Side-chain chemistry of a minibinder against a PadR family regulator

A surface that mixes charged side chains, aromatic rings and exposed backbone poses a chemical problem: a binder must cover the nonpolar parts while compensating the polar groups it strips of water. The site considered here, formed mainly by helices and loops of a PadR family transcriptional regulator from Clostridiaceae, is such a surface. All structures and binding effects described are computed, so experiments might show otherwise.

The target sequence is: MINSEISTNKLDLPGCNAFTTRNTNNDYKAAYNRMFLTKISSSSFLLLYTLFLLNKSSEPLYGAEMLTEIRRGVSYDIWGPSHGTYYPLLERMVTAGYIENAITTLSRKFYTITALGTEELKLKLYEFKPMLIESSKFFSNVLSEMYNE

The starting minibinder, of 94 residues, is: SERENMELAGMFFQVGYQLGKIKNTPKFKKFSKEDQKDLNDALKELQDYFKKHGKYFIPGEPFFIDDPKDREEFEKLVEKSDNLLERLVKKYFQ

Each variant is made from, and compared with, the incumbent, meaning the best design so far. Residues belong to the binder unless assigned to the target.

The first variant combines Gly16Tyr and Tyr17Phe in helix 1, and computed binding goes down sharply. Tyr17 lies against target Pro14, Tyr87 and Pro88 and hydrogen-bonds to target Glu91, while Gly16 grazes target Leu13. The variant has no reliable pose, and either the missing hydroxyl or the added bulk could be responsible.

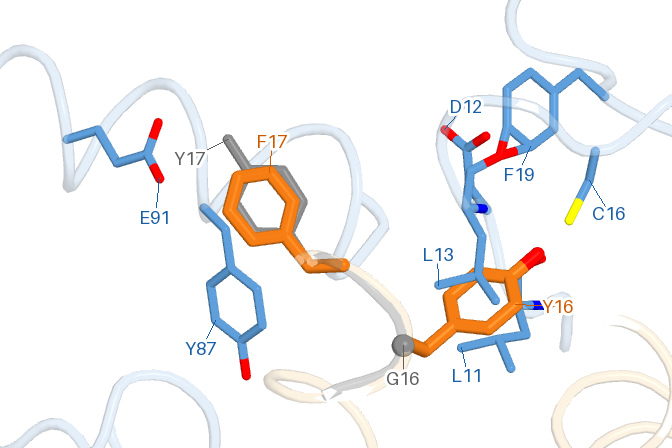
Tyr17Phe and Gly16Tyr near target Leu13, Tyr87 and Glu91, with old side chains gray, new ones orange and target residues blue. Only one of the repeated predictions is pictured each time, with dashes for its possible hydrogen bonds; the description keeps to bonds found in a majority of the models.

With Arg3Phe and Glu7Asp, computed binding falls steeply. Both original residues, early in helix 1, rest on target Tyr62, with Arg3 forming a salt bridge to target Glu65 and Glu7 to target Arg108. No dependable complex emerges, perhaps because phenylalanine lacks the charge or aspartate the reach.

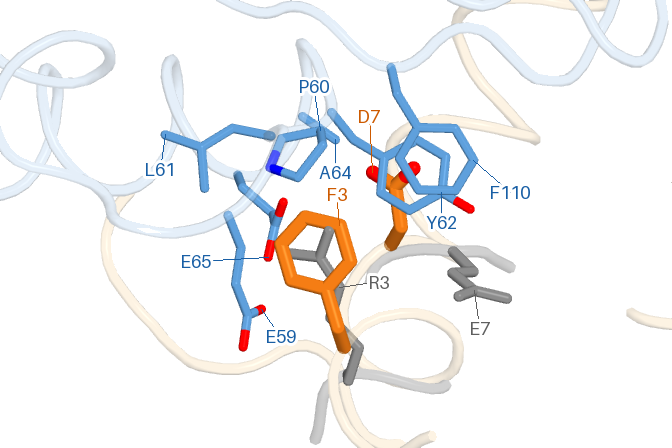
Arg3Phe and Glu7Asp beside target Pro60, Tyr62 and Glu65.

Phe13Val with Asp82Gly sends computed binding far down. Phe13 in helix 1 contacts target Leu11, His83 and Tyr87, and Asp82 in helix 4 hydrogen-bonds to target Ser107. The smaller replacements would presumably give up both packing and bonding, although their placement is uncertain.

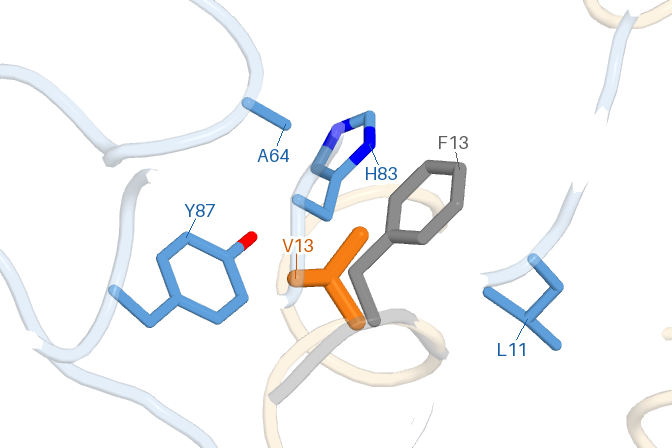
Phe13Val among target Leu11, Ala64, His83 and Tyr87.

Gly10Asp and Gly16Glu, both in helix 1, raise computed binding greatly. Where Gly10 made only glancing contact, Asp10 fits against target Tyr62, Ala64 and Tyr87, hydrogen-bonding to that Tyr87 and to the backbone of target Gly63 and Ala64. Backbone amides at the start of a helix, as here, are natural partners for a carboxylate. The binder shifts, gaining a hydrogen bond from Gln14 to target Tyr111 and losing the bond from the Gly60 backbone to target Arg72. Glu16 finds no lasting partner, so Asp10 is the likelier cause, though it is not tested alone. Both mutations enter the new incumbent.

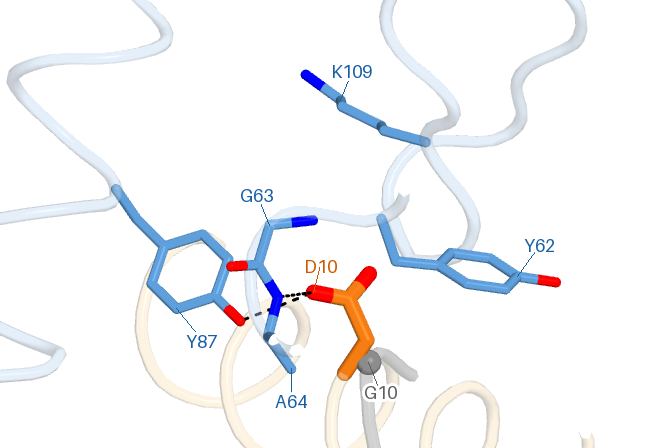
Gly10Asp beside target Tyr62, Gly63, Ala64 and Tyr87.

Glu61Lys and Lys76Glu leave computed binding essentially unchanged. Loop position 61 only brushes target Thr68 with either charge, and position 76 in helix 4 has no stable contact. Neither reversal is kept.

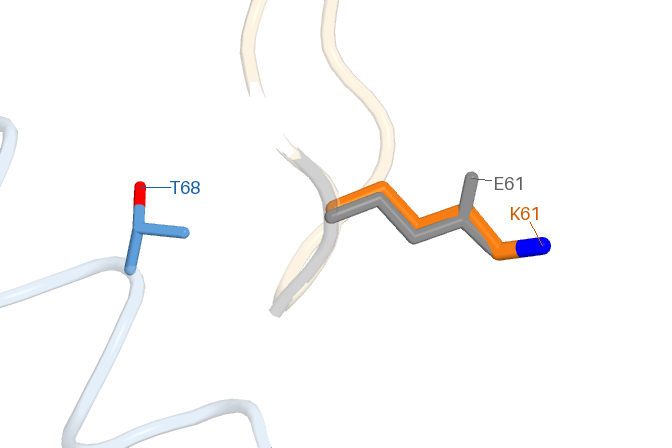
Glu61Lys near target Thr68.

When Glu61Lys is paired instead with Phe64Glu, computed binding again holds level. Neither residue at loop position 64 engages the target steadily, which suggests that these positions are peripheral. The incumbent stays.

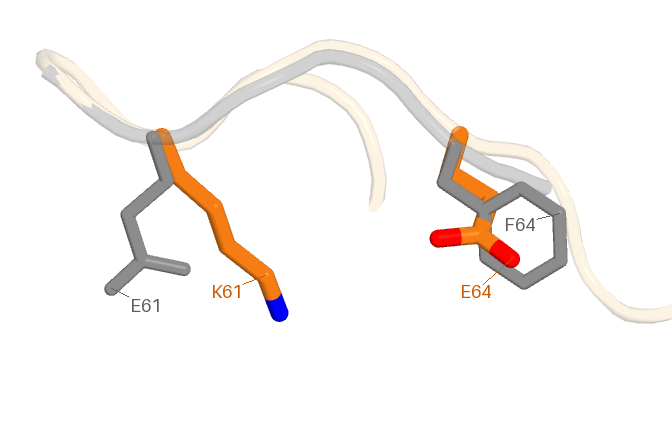
Glu61Lys and Phe64Glu, with no target residue near enough to draw.

Met6Arg with Glu7Asp brings a large drop in computed binding. Met6 in helix 1 covers target Ala64 and Glu65. Arginine might seem suited to that acid, yet the variant cannot be placed with confidence. A charge over the alanine may be costly, or the shortened acid at position 7 may be.

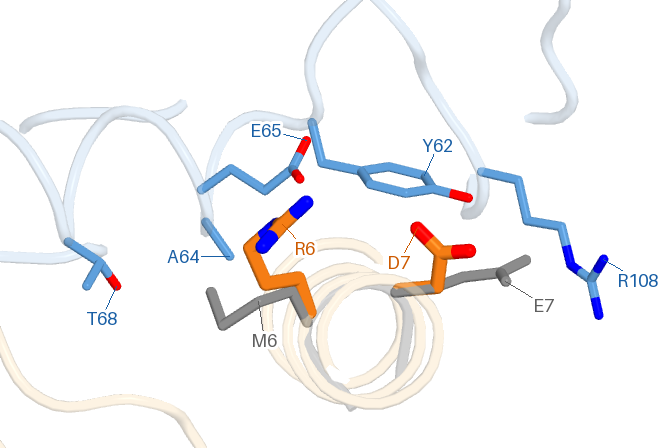
Glu7Asp and Met6Arg near target Tyr62, Ala64, Glu65 and Arg108.

For Arg3Trp and Gly60Glu, computed binding goes down a long way. In the incumbent, Arg3 pairs with target Glu59 and Glu65 and hydrogen-bonds to the backbone of target Pro60. In a shifted pose, tryptophan offers only packing, against target Tyr62, Glu65 and Phe110. Glu60 gives its loop a salt bridge to target Arg71, but this apparently does not compensate.

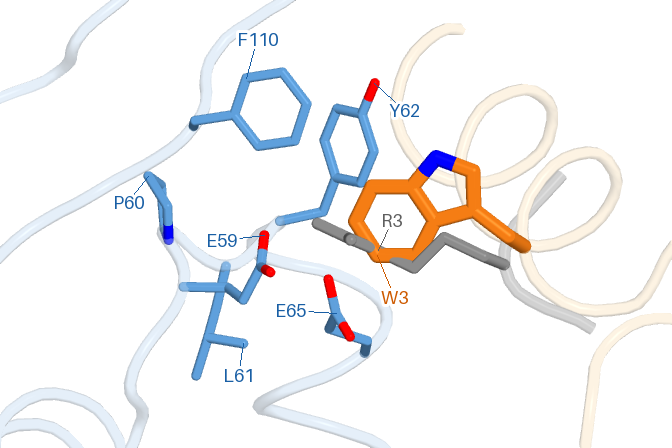
Arg3Trp among target Glu59, Pro60, Tyr62, Glu65 and Phe110.

Met6Tyr and Asp82Leu lower computed binding severely. Tyr6 touches target Glu65 and Thr68, leaving the target Ala64 that methionine covered, while Leu82 meets target Ser107 without the former hydrogen bond. The binder moves and trades contacts along target Leu106 to Arg108, so the cost may be spread across the interface.

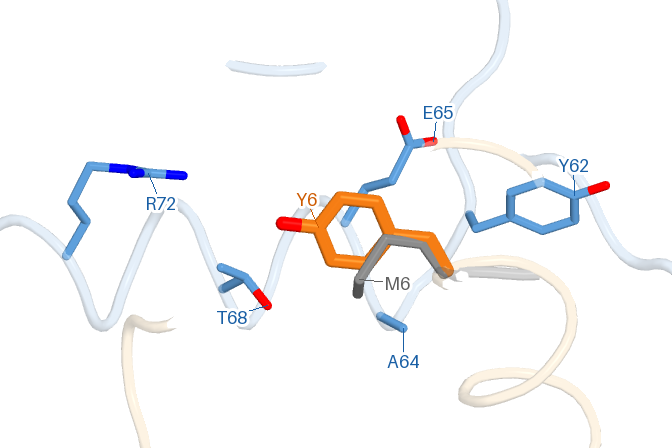
Met6Tyr beside target Ala64, Glu65 and Thr68.

On introducing Asp10Gly and Met11Tyr, computed binding plunges. Glycine removes the carboxylate that bonds to the target backbone, and tyrosine replaces a flexible chain lying on target Arg108. No trustworthy pose remains. This fits an important role for Asp10, but the starting design docks with Gly10, so Tyr11 may share the blame.

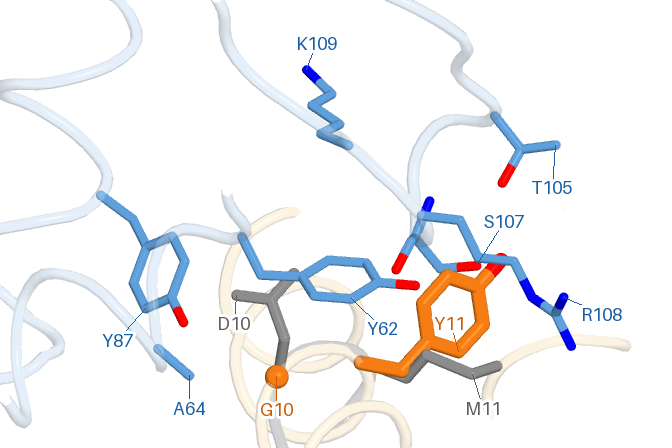
Asp10Gly and Met11Tyr near target Tyr62, Ala64, Tyr87 and Arg108.

Thr25Ser and Gly54Pro make no appreciable difference to computed binding. Both lie in loops without persistent target contacts. Gln18 in helix 1 loses its contact with target Leu106 at no evident cost, and the incumbent is retained.

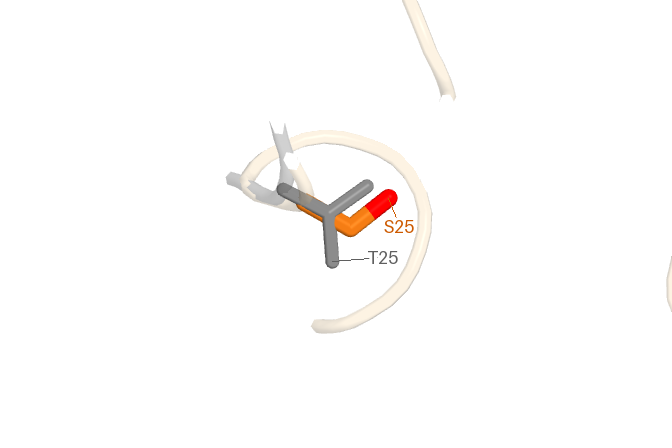
Thr25Ser, with no target residue within drawing distance.

Gln14Leu together with Leu85Glu drives computed binding down heavily. Gln14 lies against target Tyr87, Ser107 and Lys109 and bonds to target Tyr111, while Leu85 in helix 4 meets target Leu106. The new arrangement is unresolved, but each mutation plausibly mismatches its partner, one removing a polar amide and the other bringing charge to a hydrophobic contact.

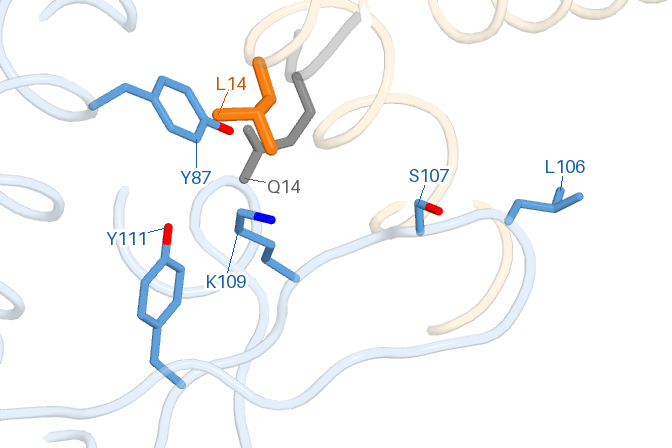
Gln14Leu among target Tyr87, Ser107, Lys109 and Tyr111.

With Glu7Leu and Tyr17Glu, computed binding is much lower. Leu7 contacts target Tyr62 and Phe110 but makes none of the glutamate's polar bonds. Glu17 stays on target Tyr87 and Pro88, yet loses the hydrogen bond to target Glu91 and may repel it. As the pose shifts, Arg3 also loses its salt bridge to target Glu59, and both Arg3 and Met6 cease packing against target Glu65.

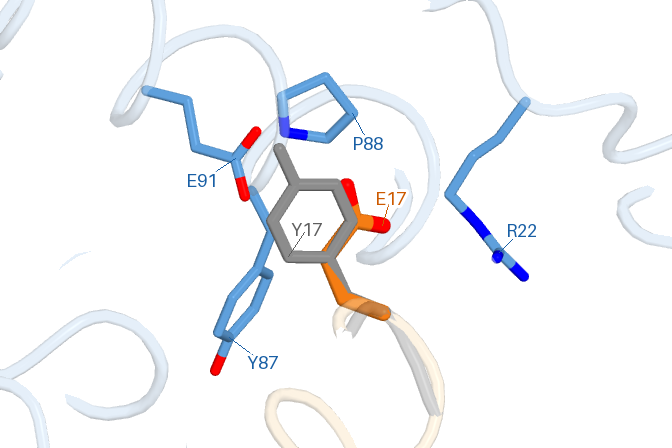
Tyr17Glu near target Arg22, Tyr87, Pro88 and Glu91.

Pro62Leu and Asp82Glu keep computed binding about where it was. Glu82 preserves the hydrogen bond to target Ser107, suggesting that either acid serves, and loop residue 62 remains marginal. New contacts, Val15 with target Ser107 and Phe50 with target His83, bring no net gain, and the mutations are not adopted.

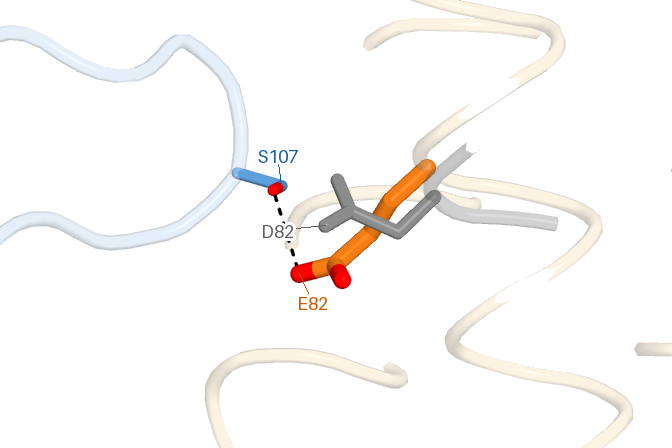
Asp82Glu beside target Ser107.

Arg3Tyr with Gln18Asn cuts computed binding deeply, leaving no convincing pose. Tyrosine cannot reproduce the salt bridges to target Glu59 and Glu65, and asparagine may fall short of target Leu106. Since other variants lose the Gln18 contact harmlessly, suspicion falls mainly on position 3.

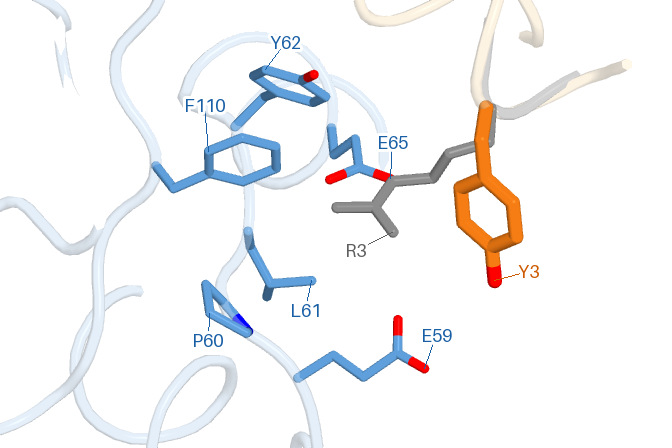
Arg3Tyr among target Glu59, Pro60, Tyr62 and Glu65.

With Glu7Arg and Phe13Tyr, computed binding goes up. Tyr13 keeps the ring contacts with target His83 and Tyr87 and also reaches target Ala64, while Phe50 in helix 3 gains contact with target His83. Arg7 still lies on target Tyr62, but loses its hydrogen bond and faces target Arg108 with a like charge. The former salt bridge therefore appears dispensable, although the contacts reveal no advantage for arginine. This variant becomes the incumbent.

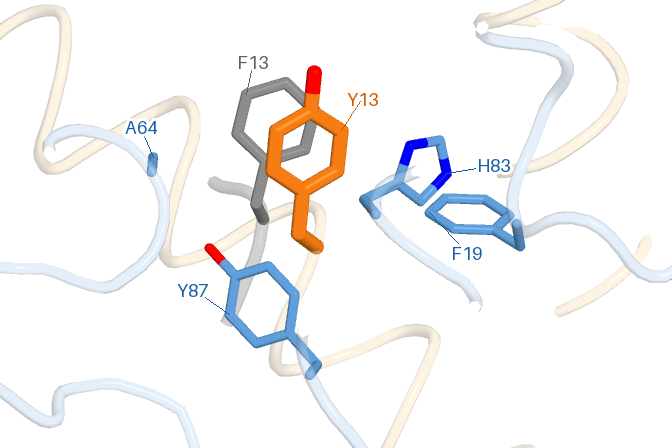
Phe13Tyr among target Phe19, Ala64, His83 and Tyr87.

Tyr13Phe, accompanied by Asn83Asp, takes computed binding down. Position 13 loses target Ala64, the pose shifts, and Arg3 slips off target Tyr62. The hydroxyl might seem responsible, since position 83 in helix 4 has no steady partner, but an indirect effect of the new charge is also possible.

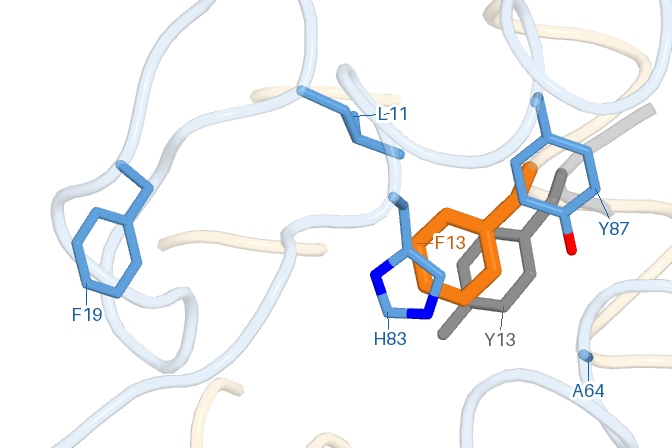
Tyr13Phe near target Leu11, Phe19, Ala64, His83 and Tyr87.

When Tyr13Phe comes with Ile58Pro, computed binding is little changed. Contact with target Ala64 is again lost, Val15 gains contact with target Ser107, and loop position 58 stays unengaged. Unless proline compensates, the hydroxyl matters little, so Asp83 may explain the preceding drop and Arg7 may contribute to the earlier rise. The incumbent stands.

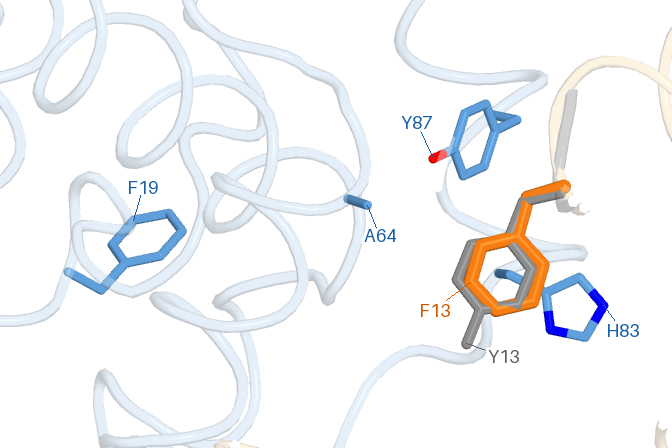
Tyr13Phe beside target Phe19, Ala64, His83 and Tyr87.

The best design overall carries Glu7Arg, Gly10Asp, Phe13Tyr and Gly16Glu, with a confidently predicted interface and computed binding far above that of the start.

Its sequence is: SERENMRLADMFYQVEYQLGKIKNTPKFKKFSKEDQKDLNDALKELQDYFKKHGKYFIPGEPFFIDDPKDREEFEKLVEKSDNLLERLVKKYFQ

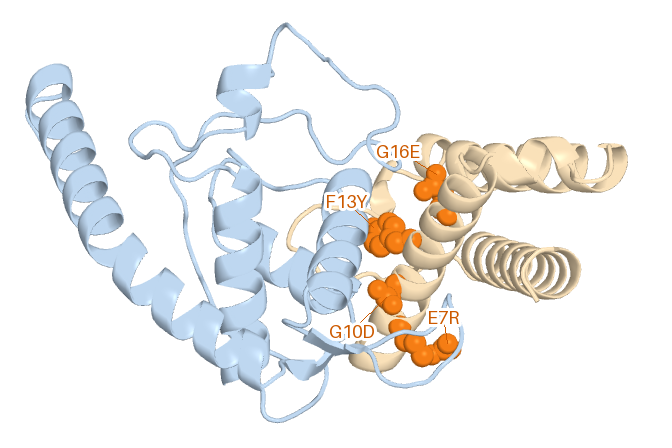
The final complex, with the target pale blue, the binder pale orange and the side chains from Glu7Arg, Gly10Asp, Phe13Tyr and Gly16Glu as orange spheres.

Because mutations come in pairs, the preferences of single positions remain inferences. The predictions favor an interface carried by helix 1, with aspartate at position 10 to meet target Tyr87 and the backbone of target Gly63 and Ala64, and arginine at 3 for target Glu59 and Glu65. They favor methionine at 6 and 11, an aromatic ring at 13 against target His83 and Tyr87, glutamine at 14 for target Tyr111, and tyrosine at 17, alongside Lys21, for target Glu91. Position 7 accepts a long side chain of either charge over target Tyr62. Helix 4 adds an acid at 82 for target Ser107, and hydrophobic Leu85 and Val89 for target Leu106.

The predictions disfavor variants that put aromatic rings at 3, 6 or 11, aspartate at 7 or a small residue at 13, and those that remove the hydrogen bonds at 10, 14, 17 or 82. Changes confined to the peripheral loops offer little computed gain.